The target is an ATP-binding protein from Actinomycetes.

Target sequence: MTEQTGTRELEEITSDDTLEHVHALLADLLRTCPVGDMDAMQFELALAEIGANIIEHARDGSTVHLRLEVEVTPDRIEARYRDDGHPARVDLDAVSLPEDVAERGRGLAIAVRVLDELSYRRSDGHNLWRLVRNRTA

Starting nanobody, numbered sequentially along its chain: QVQLVESGGGLVQPGGSLRLSCAASGSTSGINLMGWYRQAPGEQRESVASMNRDGTENYADSVKGRFTISRDNAKNTVALQMNSLKPEDTAVYYCHALRTWDEELRTYWGQGTQVTVSS

Here is the predicted structure of the unmutated complex.
Amino acid sequence: MTEQTGTRELEEITSDDTLEHVHALLADLLRTCPVGDMDAMQFELALAEIGANIIEHARDGSTVHLRLEVEVTPDRIEARYRDDGHPARVDLDAVSLPEDVAERGRGLAIAVRVLDELSYRRSDGHNLWRLVRNRTA
Amino acid sequence: QVQLVESGGGLVQPGGSLRLSCAASGSTSGINLMGWYRQAPGEQRESVASMNRDGTENYADSVKGRFTISRDNAKNTVALQMNSLKPEDTAVYYCHALRTWDEELRTYWGQGTQVTVSS
Repeated sequence: MTEQTGTRELEEITSDDTLEHVHALLADLLRTCPVGDMDAMQFELALAEIGANIIEHARDGSTVHLRLEVEVTPDRIEARYRDDGHPARVDLDAVSLPEDVAERGRGLAIAVRVLDELSYRRSDGHNLWRLVRNRTA
Repeated sequence: QVQLVESGGGLVQPGGSLRLSCAASGSTSGINLMGWYRQAPGEQRESVASMNRDGTENYADSVKGRFTISRDNAKNTVALQMNSLKPEDTAVYYCHALRTWDEELRTYWGQGTQVTVSS
């Protein structure tokens, strides 16, 4: 039996470097727990888009703590973002627009299209995002 | 907690038509986007068509002019009229919904319905 389960996490105050750190975290995890190229690429795209959304909402000068956990199992790739920034305003129009015309909401629309599950909720002063992509053989 | 139930799949000859329907039930307030995806064996799932609550439609290039999405917001149903079907349209078709509320977002899927285009 080959075990293909792994987890990585990061926790930091958001900055202009945070997306690079997110990409590096995922790359390191996938080096030890390989997945199919399309699944890896699509998940990374969605992960970065949600991450960029979190970082953009922190631009009002407030200090935002971000925690990210990413897990690979035989069945799926899953990520959970947690941040203490302002509530994410889910822009219904931006989510609904074609990706080629929506500047602000384009990332969220991409994530909705490529993920098997995407959820967001606000709880106890924290934003909680969950991203799941099922793996294909 | 939204449940999506598809219907209308089946076997049809090339050039034929089928109409898929999907009904949402449960906590259906705030359903913004409804649509259809499909997945053929060994392929990645792909978007086929979607419609938001205000009626804005999107179609994959491969189905434009042949498929038409429609939606009844009061009944929380979405339908896909598929005309001029080709063998390459053979796939499991999944209903998809995006529910948004002020500070909440979640996606939902149906279990899928098989469409087979074969002579």

All structures and binding outcomes here are computed from models of the target with its binder, and none is measured.

## Round 1: positions 102, 104 and 105

The binder takes p.Asp102Ile, p.Glu104Ile and p.Leu105Trp in CDR3 and scores far below the starting design, which remains the template, the best design so far.

In the template, Asp102 grazes target Val90, and Glu104 rests against target Arg121. Binder Leu105 lies against the target's Val90, Leu108 and Leu118 and shares a backbone hydrogen bond with its Tyr120. The variant cannot be placed reliably, so its contacts do not show which edit is costly.

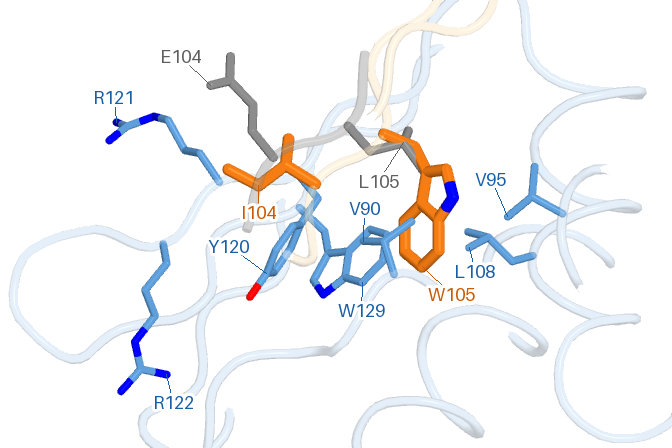
Edits p.Leu105Trp and p.Glu104Ile are overlaid on the template's pose near target Val90, Tyr120 and Arg121, with old side chains gray, new ones orange and target residues blue. Throughout, dashed lines are the polar contacts of just the one model drawn; the text counts only contacts that most of the models share.

## Round 2: positions 98, 100 and 102

Together, p.Leu98Arg, p.Thr100Val and p.Asp102Trp are predicted to diminish binding sharply, and are discarded.

In the template's CDR3, Leu98 meets target Val112 and Thr100 meets target Val90, which Asp102 only brushes. A charge beside one valine or a bulky ring beside the other may fit poorly, but no dependable pose emerges to support either idea.

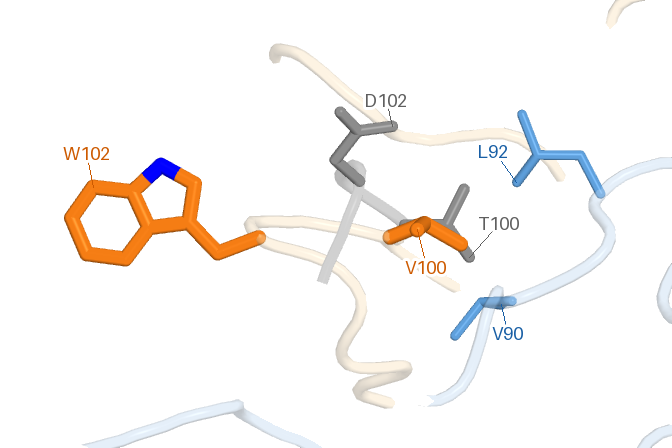
Edits p.Asp102Trp and p.Thr100Val are overlaid on the template's pose beside target Val90 and Leu92.

## Round 3: positions 105 and 107

The pair p.Leu105Asn and p.Thr107Ser comes out far behind in the prediction, leaving the template unchanged.

Binder Leu105 and Thr107 pair with a target strand through backbone hydrogen bonds to Tyr120 and Leu118. The variant's placement is uncertain. Polar asparagine is plausibly a poor substitute for leucine on a hydrophobic patch, though its effect cannot be separated from serine's.

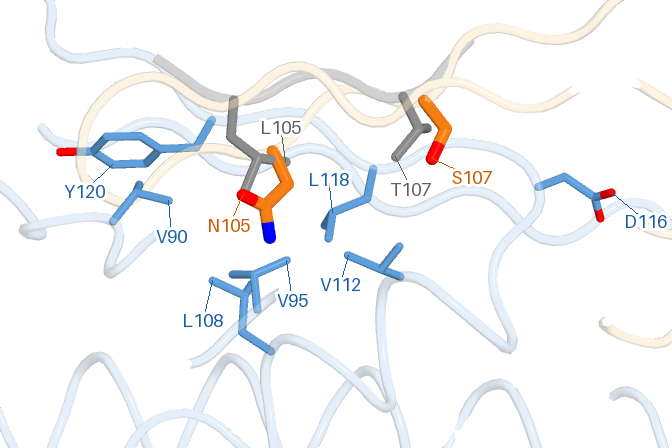
Edits p.Leu105Asn and p.Thr107Ser are overlaid on the template's pose near target Val90, Leu108 and Leu118.

## Round 4: positions 58, 98 and 102

Combining p.Asn58Leu, p.Leu98Pro and p.Asp102Gln is predicted to be damaging, so the template stays.

The binder docks differently. Its CDR2 position 58, formerly without a steady partner, now lies against target Ile13, Thr63, Val64 and His65. Binder position 98 moves from target Val112 to Glu11, and Gln102 skims target Arg8. New contacts on another surface need not make a better design.

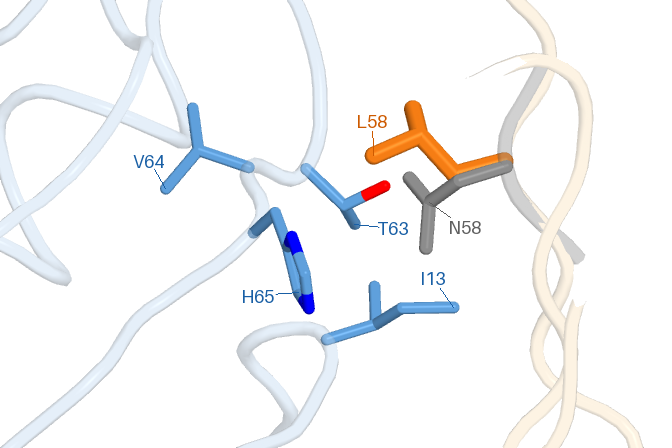
Edit p.Asn58Leu appears by target Ile13, Thr63, Val64 and His65, with the old binder overlaid on the new pose.

## Round 5: positions 32, 100 and 107

With p.Asn32Leu, p.Thr100Leu and p.Thr107Ile, the design scores far below the template and is dropped.

Before the edits, CDR1 Asn32 touches target Leu92, while binder Thr100 touches target Val90. More hydrophobic side chains might seem suitable, yet no reliable pose results. Isoleucine lacks the hydroxyl that binder Thr107 offers to the target's Leu118 backbone, but the cause of the decline is unresolved.

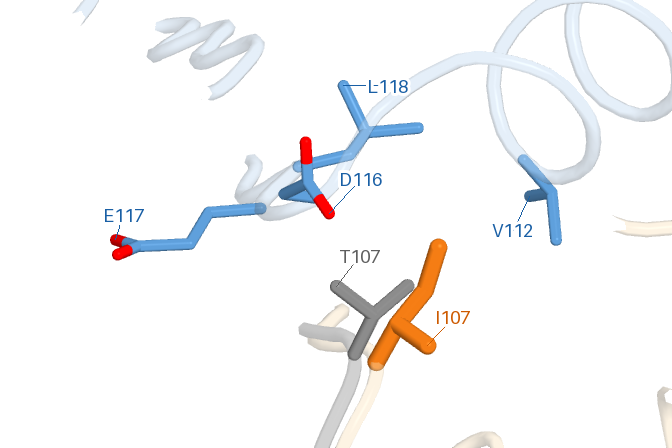
Edit p.Thr107Ile is shown with target Val112, Asp116, Glu117 and Leu118.

## Round 6: positions 105 and 107

Edits p.Leu105Asn and p.Thr107Trp are expected to reduce affinity greatly, and neither is kept.

The template's pairing with target Leu118 and Tyr120 gives way to an uncertain pose. Asparagine at binder position 105 has now fared badly with both a small and a large residue at 107, suggesting that the lost hydrophobic packing matters.

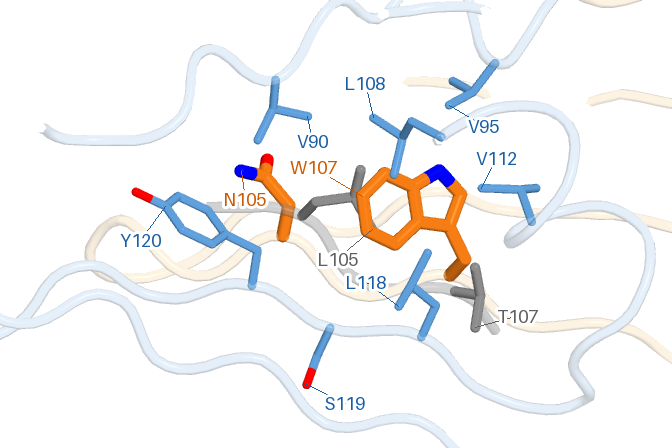
Edits p.Thr107Trp and p.Leu105Asn are shown near target Leu108, Val112, Leu118 and Tyr120.

## Round 7: positions 52 and 103

The pair p.Asn52Lys and p.Glu103Gln is predicted to boost binding greatly, and this design becomes the template.

In CDR2, Asn52 hardly reaches target Ser96, whereas Lys52 forms a salt bridge with target Asp93. Positive charge may be especially welcome because the starting binder holds its own Asp54 near that aspartate. Binder Gln103 retains the packing and backbone bond with target Arg122 but leaves target Pro87.

The pose also shifts: binder Leu33 gains target Val95, binder Asn58 gains target Ser96, and binder Leu98 loses target Val112. The salt bridge is an attractive explanation, though neither edit is tested alone.

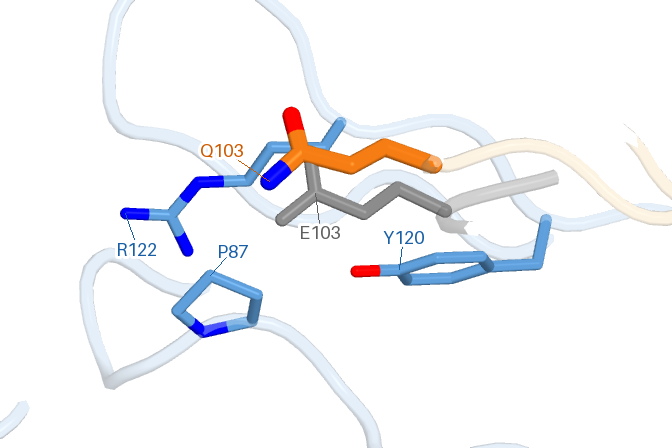
Edit p.Glu103Gln is shown with target Pro87, Tyr120 and Arg122.

## Round 8: positions 50, 58 and 105

A variant carrying p.Ser50Asn, p.Asn58Phe and p.Leu105Ser falls far behind in the prediction and is set aside.

The template's Ser50 and Asn58 both hydrogen-bond to target Ser96, and its Leu105 covers target Val90 and Leu118. The edits could disturb the polar and hydrophobic footholds at once, but there is no trustworthy pose to confirm this.

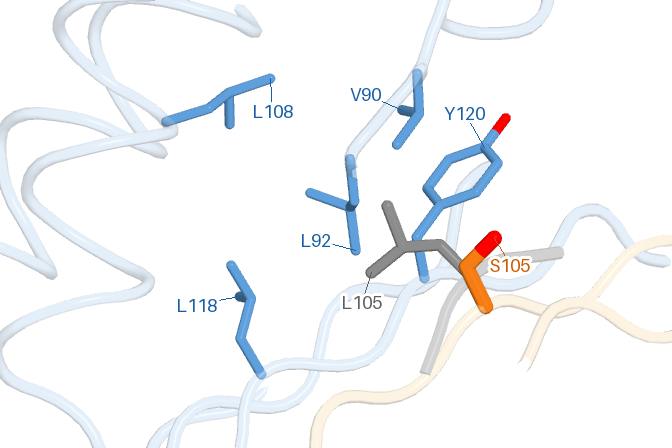
Edit p.Leu105Ser is shown near target Val90, Leu108, Leu118 and Tyr120.

## Round 9: positions 33 and 106

Introducing p.Leu33Arg and p.Arg106Lys is expected to reduce affinity, so the template is retained.

Binder Leu33 rests on target Val95 and Ser96. Arginine keeps the serine contact but trades the valine for hydrogen bonds to the target backbone at Leu92 and Asp93. Binder Thr100 gains target Leu92, while binder Asn58 loses its hold on target Ser96. Either residue at binder position 106 touches target Ser119. The new contacts may not repay those lost.

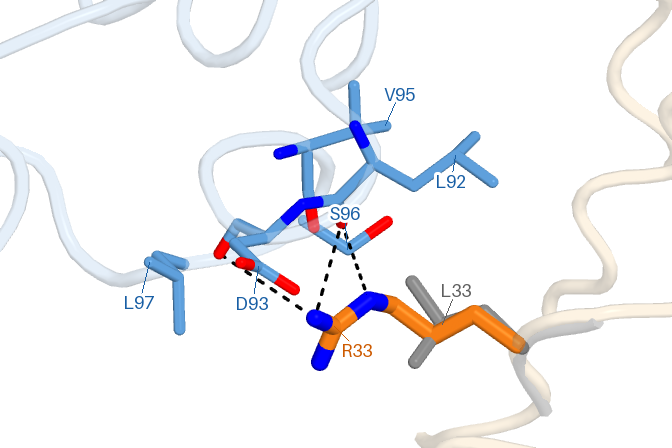
Edit p.Leu33Arg is shown near target Leu92, Asp93, Val95 and Ser96.

## Round 10: positions 32 and 106

Edits p.Asn32Gly and p.Arg106Lys are predicted to be very damaging and are not carried forward.

Binder Gly32 keeps little of asparagine's contact with target Leu92, although binder Leu98 now reaches that residue. Binder Lys106 again preserves the contact with target Ser119. Glycine may loosen CDR1, but these modest contact changes do not explain so large a decline.

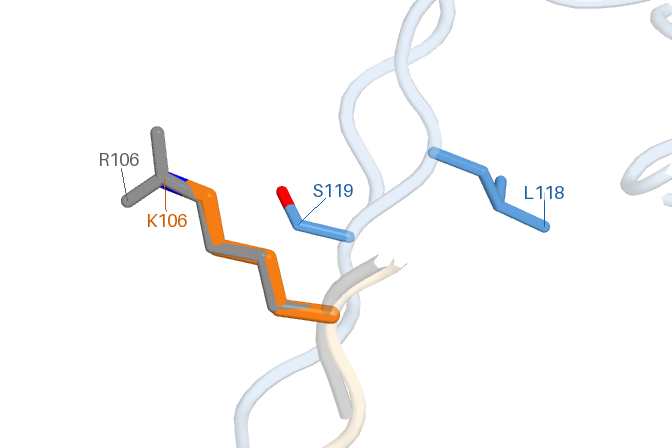
Edit p.Arg106Lys is shown with target Leu118 and Ser119.

## Round 11: positions 103, 105 and 107

The combination of p.Gln103Glu, p.Leu105Trp and p.Thr107Ser scores above the template and replaces it.

Binder Trp105 keeps leucine's contacts with target Val90 and Leu118 and the backbone bond to target Tyr120. Its broad ring also packs against target Leu108, Tyr120 and Trp129. Binder Ser107 retains only the backbone pairing with target Leu118, while framework Trp109 picks up target Val112. The binder's restored Glu103 engages target Arg122 as glutamine does.

Fuller coverage of the hydrophobic patch plausibly helps, though no edit is isolated. Trp105 and Ser107 also appear in rounds 1 and 3, respectively, so a poor combination does not condemn each member.

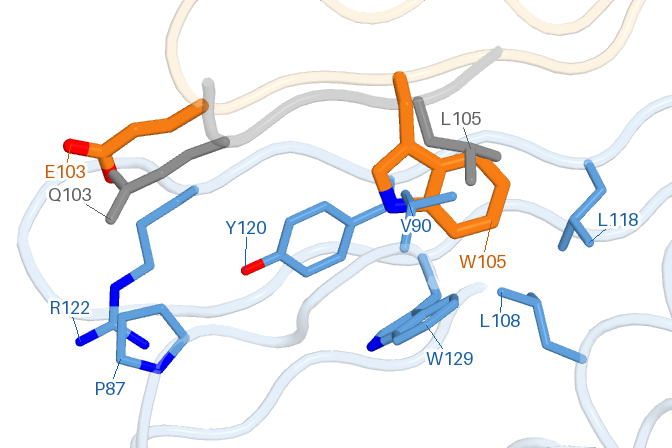
Edits p.Leu105Trp and p.Gln103Glu are shown near target Val90, Leu108, Tyr120, Arg122 and Trp129.

## Round 12: positions 32 and 58

Pairing p.Asn32Gly with p.Asn58Phe is predicted to diminish binding substantially, and the template stands.

Binder position 32 loses its faint contact with target Leu92. Binder Phe58 lies against target Leu97, giving up asparagine's hydrogen bond to target Ser96. Framework Ser47 also loses its bonds to target Glu99, and binder Leu33 leaves target Val95, so the cost may extend beyond the edited sites.

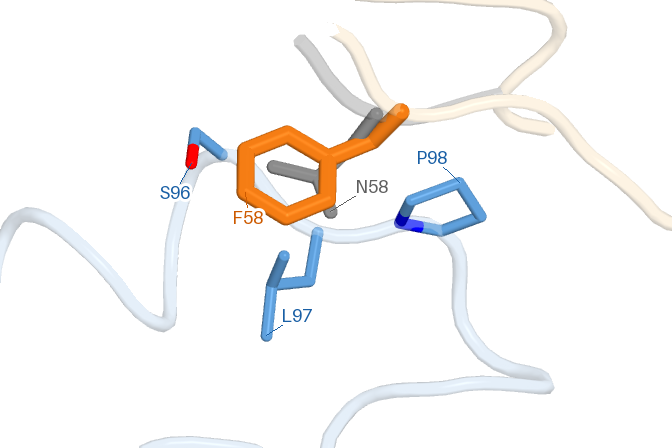
Edit p.Asn58Phe is shown with target Ser96, Leu97 and Pro98.

## Round 13: positions 50 and 58

With p.Ser50Leu and p.Asn58Tyr, the design comes out far behind in the prediction and is discarded.

Both binder positions lose their hydrogen bonds to target Ser96: Leu50 merely brushes it, and Tyr58 settles on target Leu97 and Pro98. In the framework, Tyr37 leaves target Arg113 and Ser47 loses its backbone bond to target Glu99. Added bulk seems a poor exchange for this polar network.

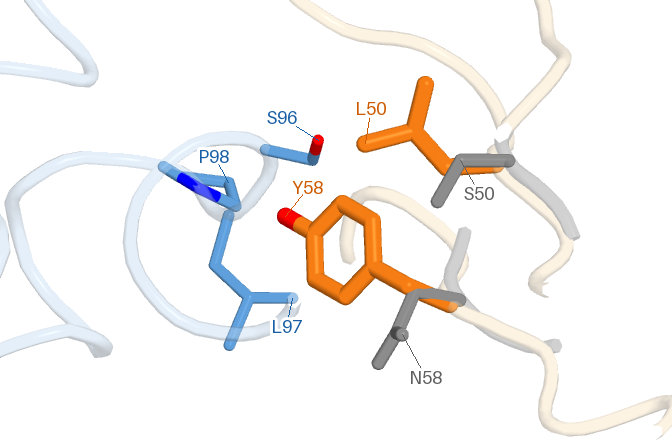
Edits p.Asn58Tyr and p.Ser50Leu are shown with target Ser96, Leu97 and Pro98.

## Round 14: positions 52, 104 and 107

Edits p.Lys52Arg, p.Glu104Gln and p.Ser107Leu together score far below the template, which is kept.

Locally, little looks amiss. Binder Arg52 maintains the salt bridge to target Asp93 and adds target Leu92, Gln104 still meets target Arg121, and Leu107 adds packing on target Val112 and Leu118. Elsewhere, binder Arg45 gains a salt bridge to target Asp116, but binder Tyr37, His96 and Trp109 lose contacts with target Arg113, Val112 and Leu115, respectively. The larger residue at 107 may displace its neighbours.

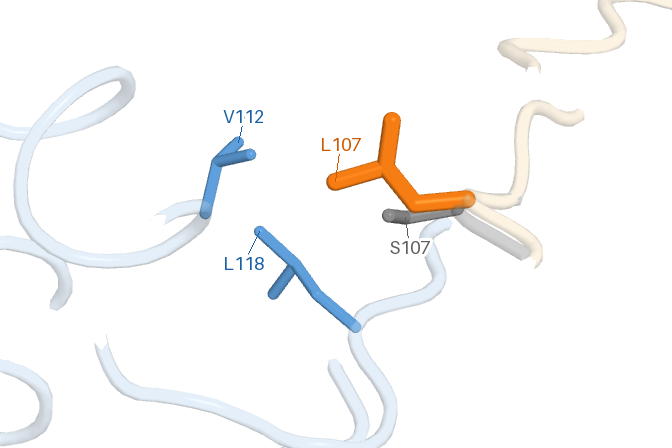
Edit p.Ser107Leu is shown with target Val112 and Leu118.

## Round 15: positions 58 and 98

The pair p.Asn58Phe and p.Leu98Ile is predicted to be tolerated, scoring about level with the template without replacing it.

Binder Phe58 exchanges a hydrogen bond for packing across target Asp93, Ser96 and Leu97, while Ile98 meets target Leu92 and Val95 more fully than leucine does. Binder Ser50 gains a hydrogen bond to target Ser96, which may help offset the loss.

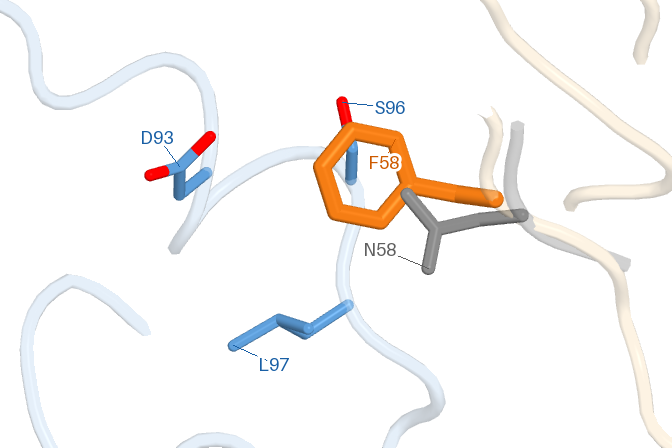
Edit p.Asn58Phe is shown with target Asp93, Ser96 and Leu97.

## Round 16: positions 58 and 105

Edits p.Asn58Lys and p.Trp105Met leave predicted binding about the same and are not adopted.

Binder Lys58 touches target Ser96 and Leu97 without asparagine's hydrogen bond, and binder Ser47 lets go of target Glu99. Binder Met105 keeps the backbone bond and still covers target Val90, Leu118 and Tyr120, though not Leu108 or Trp129. A flexible hydrophobic chain apparently suffices in this combination.

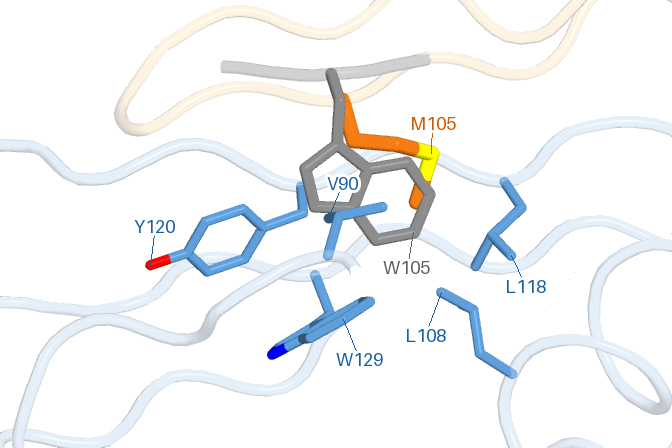
Edit p.Trp105Met is shown with target Val90, Leu108, Leu118, Tyr120 and Trp129.

## What the predictions favor

The best design comes from round 11. It carries p.Asn52Lys, p.Leu105Trp and p.Thr107Ser, scores far above the start and has a confidently modelled interface.

Final sequence: QVQLVESGGGLVQPGGSLRLSCAASGSTSGINLMGWYRQAPGEQRESVASMKRDGTENYADSVKGRFTISRDNAKNTVALQMNSLKPEDTAVYYCHALRTWDEEWRSYWGQGTQVTVSS

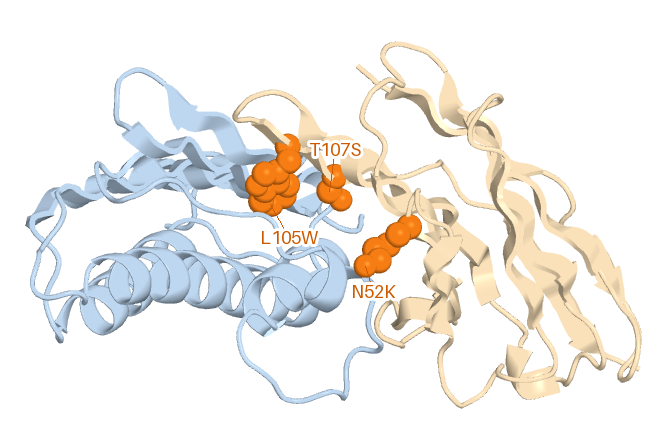
The whole final complex shows the target in pale blue and the binder in pale orange, with side chains that differ from the start as orange spheres.

The predictions favor a CDR3 whose backbone at 103, 105 and 107 pairs with target Arg122, Tyr120 and Leu118. Binder position 105 suits a large hydrophobic residue such as tryptophan or methionine, and 107 a small one such as serine or threonine. In CDR2, they favor lysine at 52 opposite target Asp93 and serine at 50 bonding to target Ser96. Binder Asn58 bonds there too, although phenylalanine and lysine are tolerated in some combinations. Binder Leu33, Tyr37, Ser47, His96 and Trp109 supply supporting contacts worth preserving.

The predictions disfavor designs with small polar residues at binder position 105, bulkier ones at 50 or 107, glycine at 32 or arginine at 33. Every round combines edits, so each of these preferences remains an inference.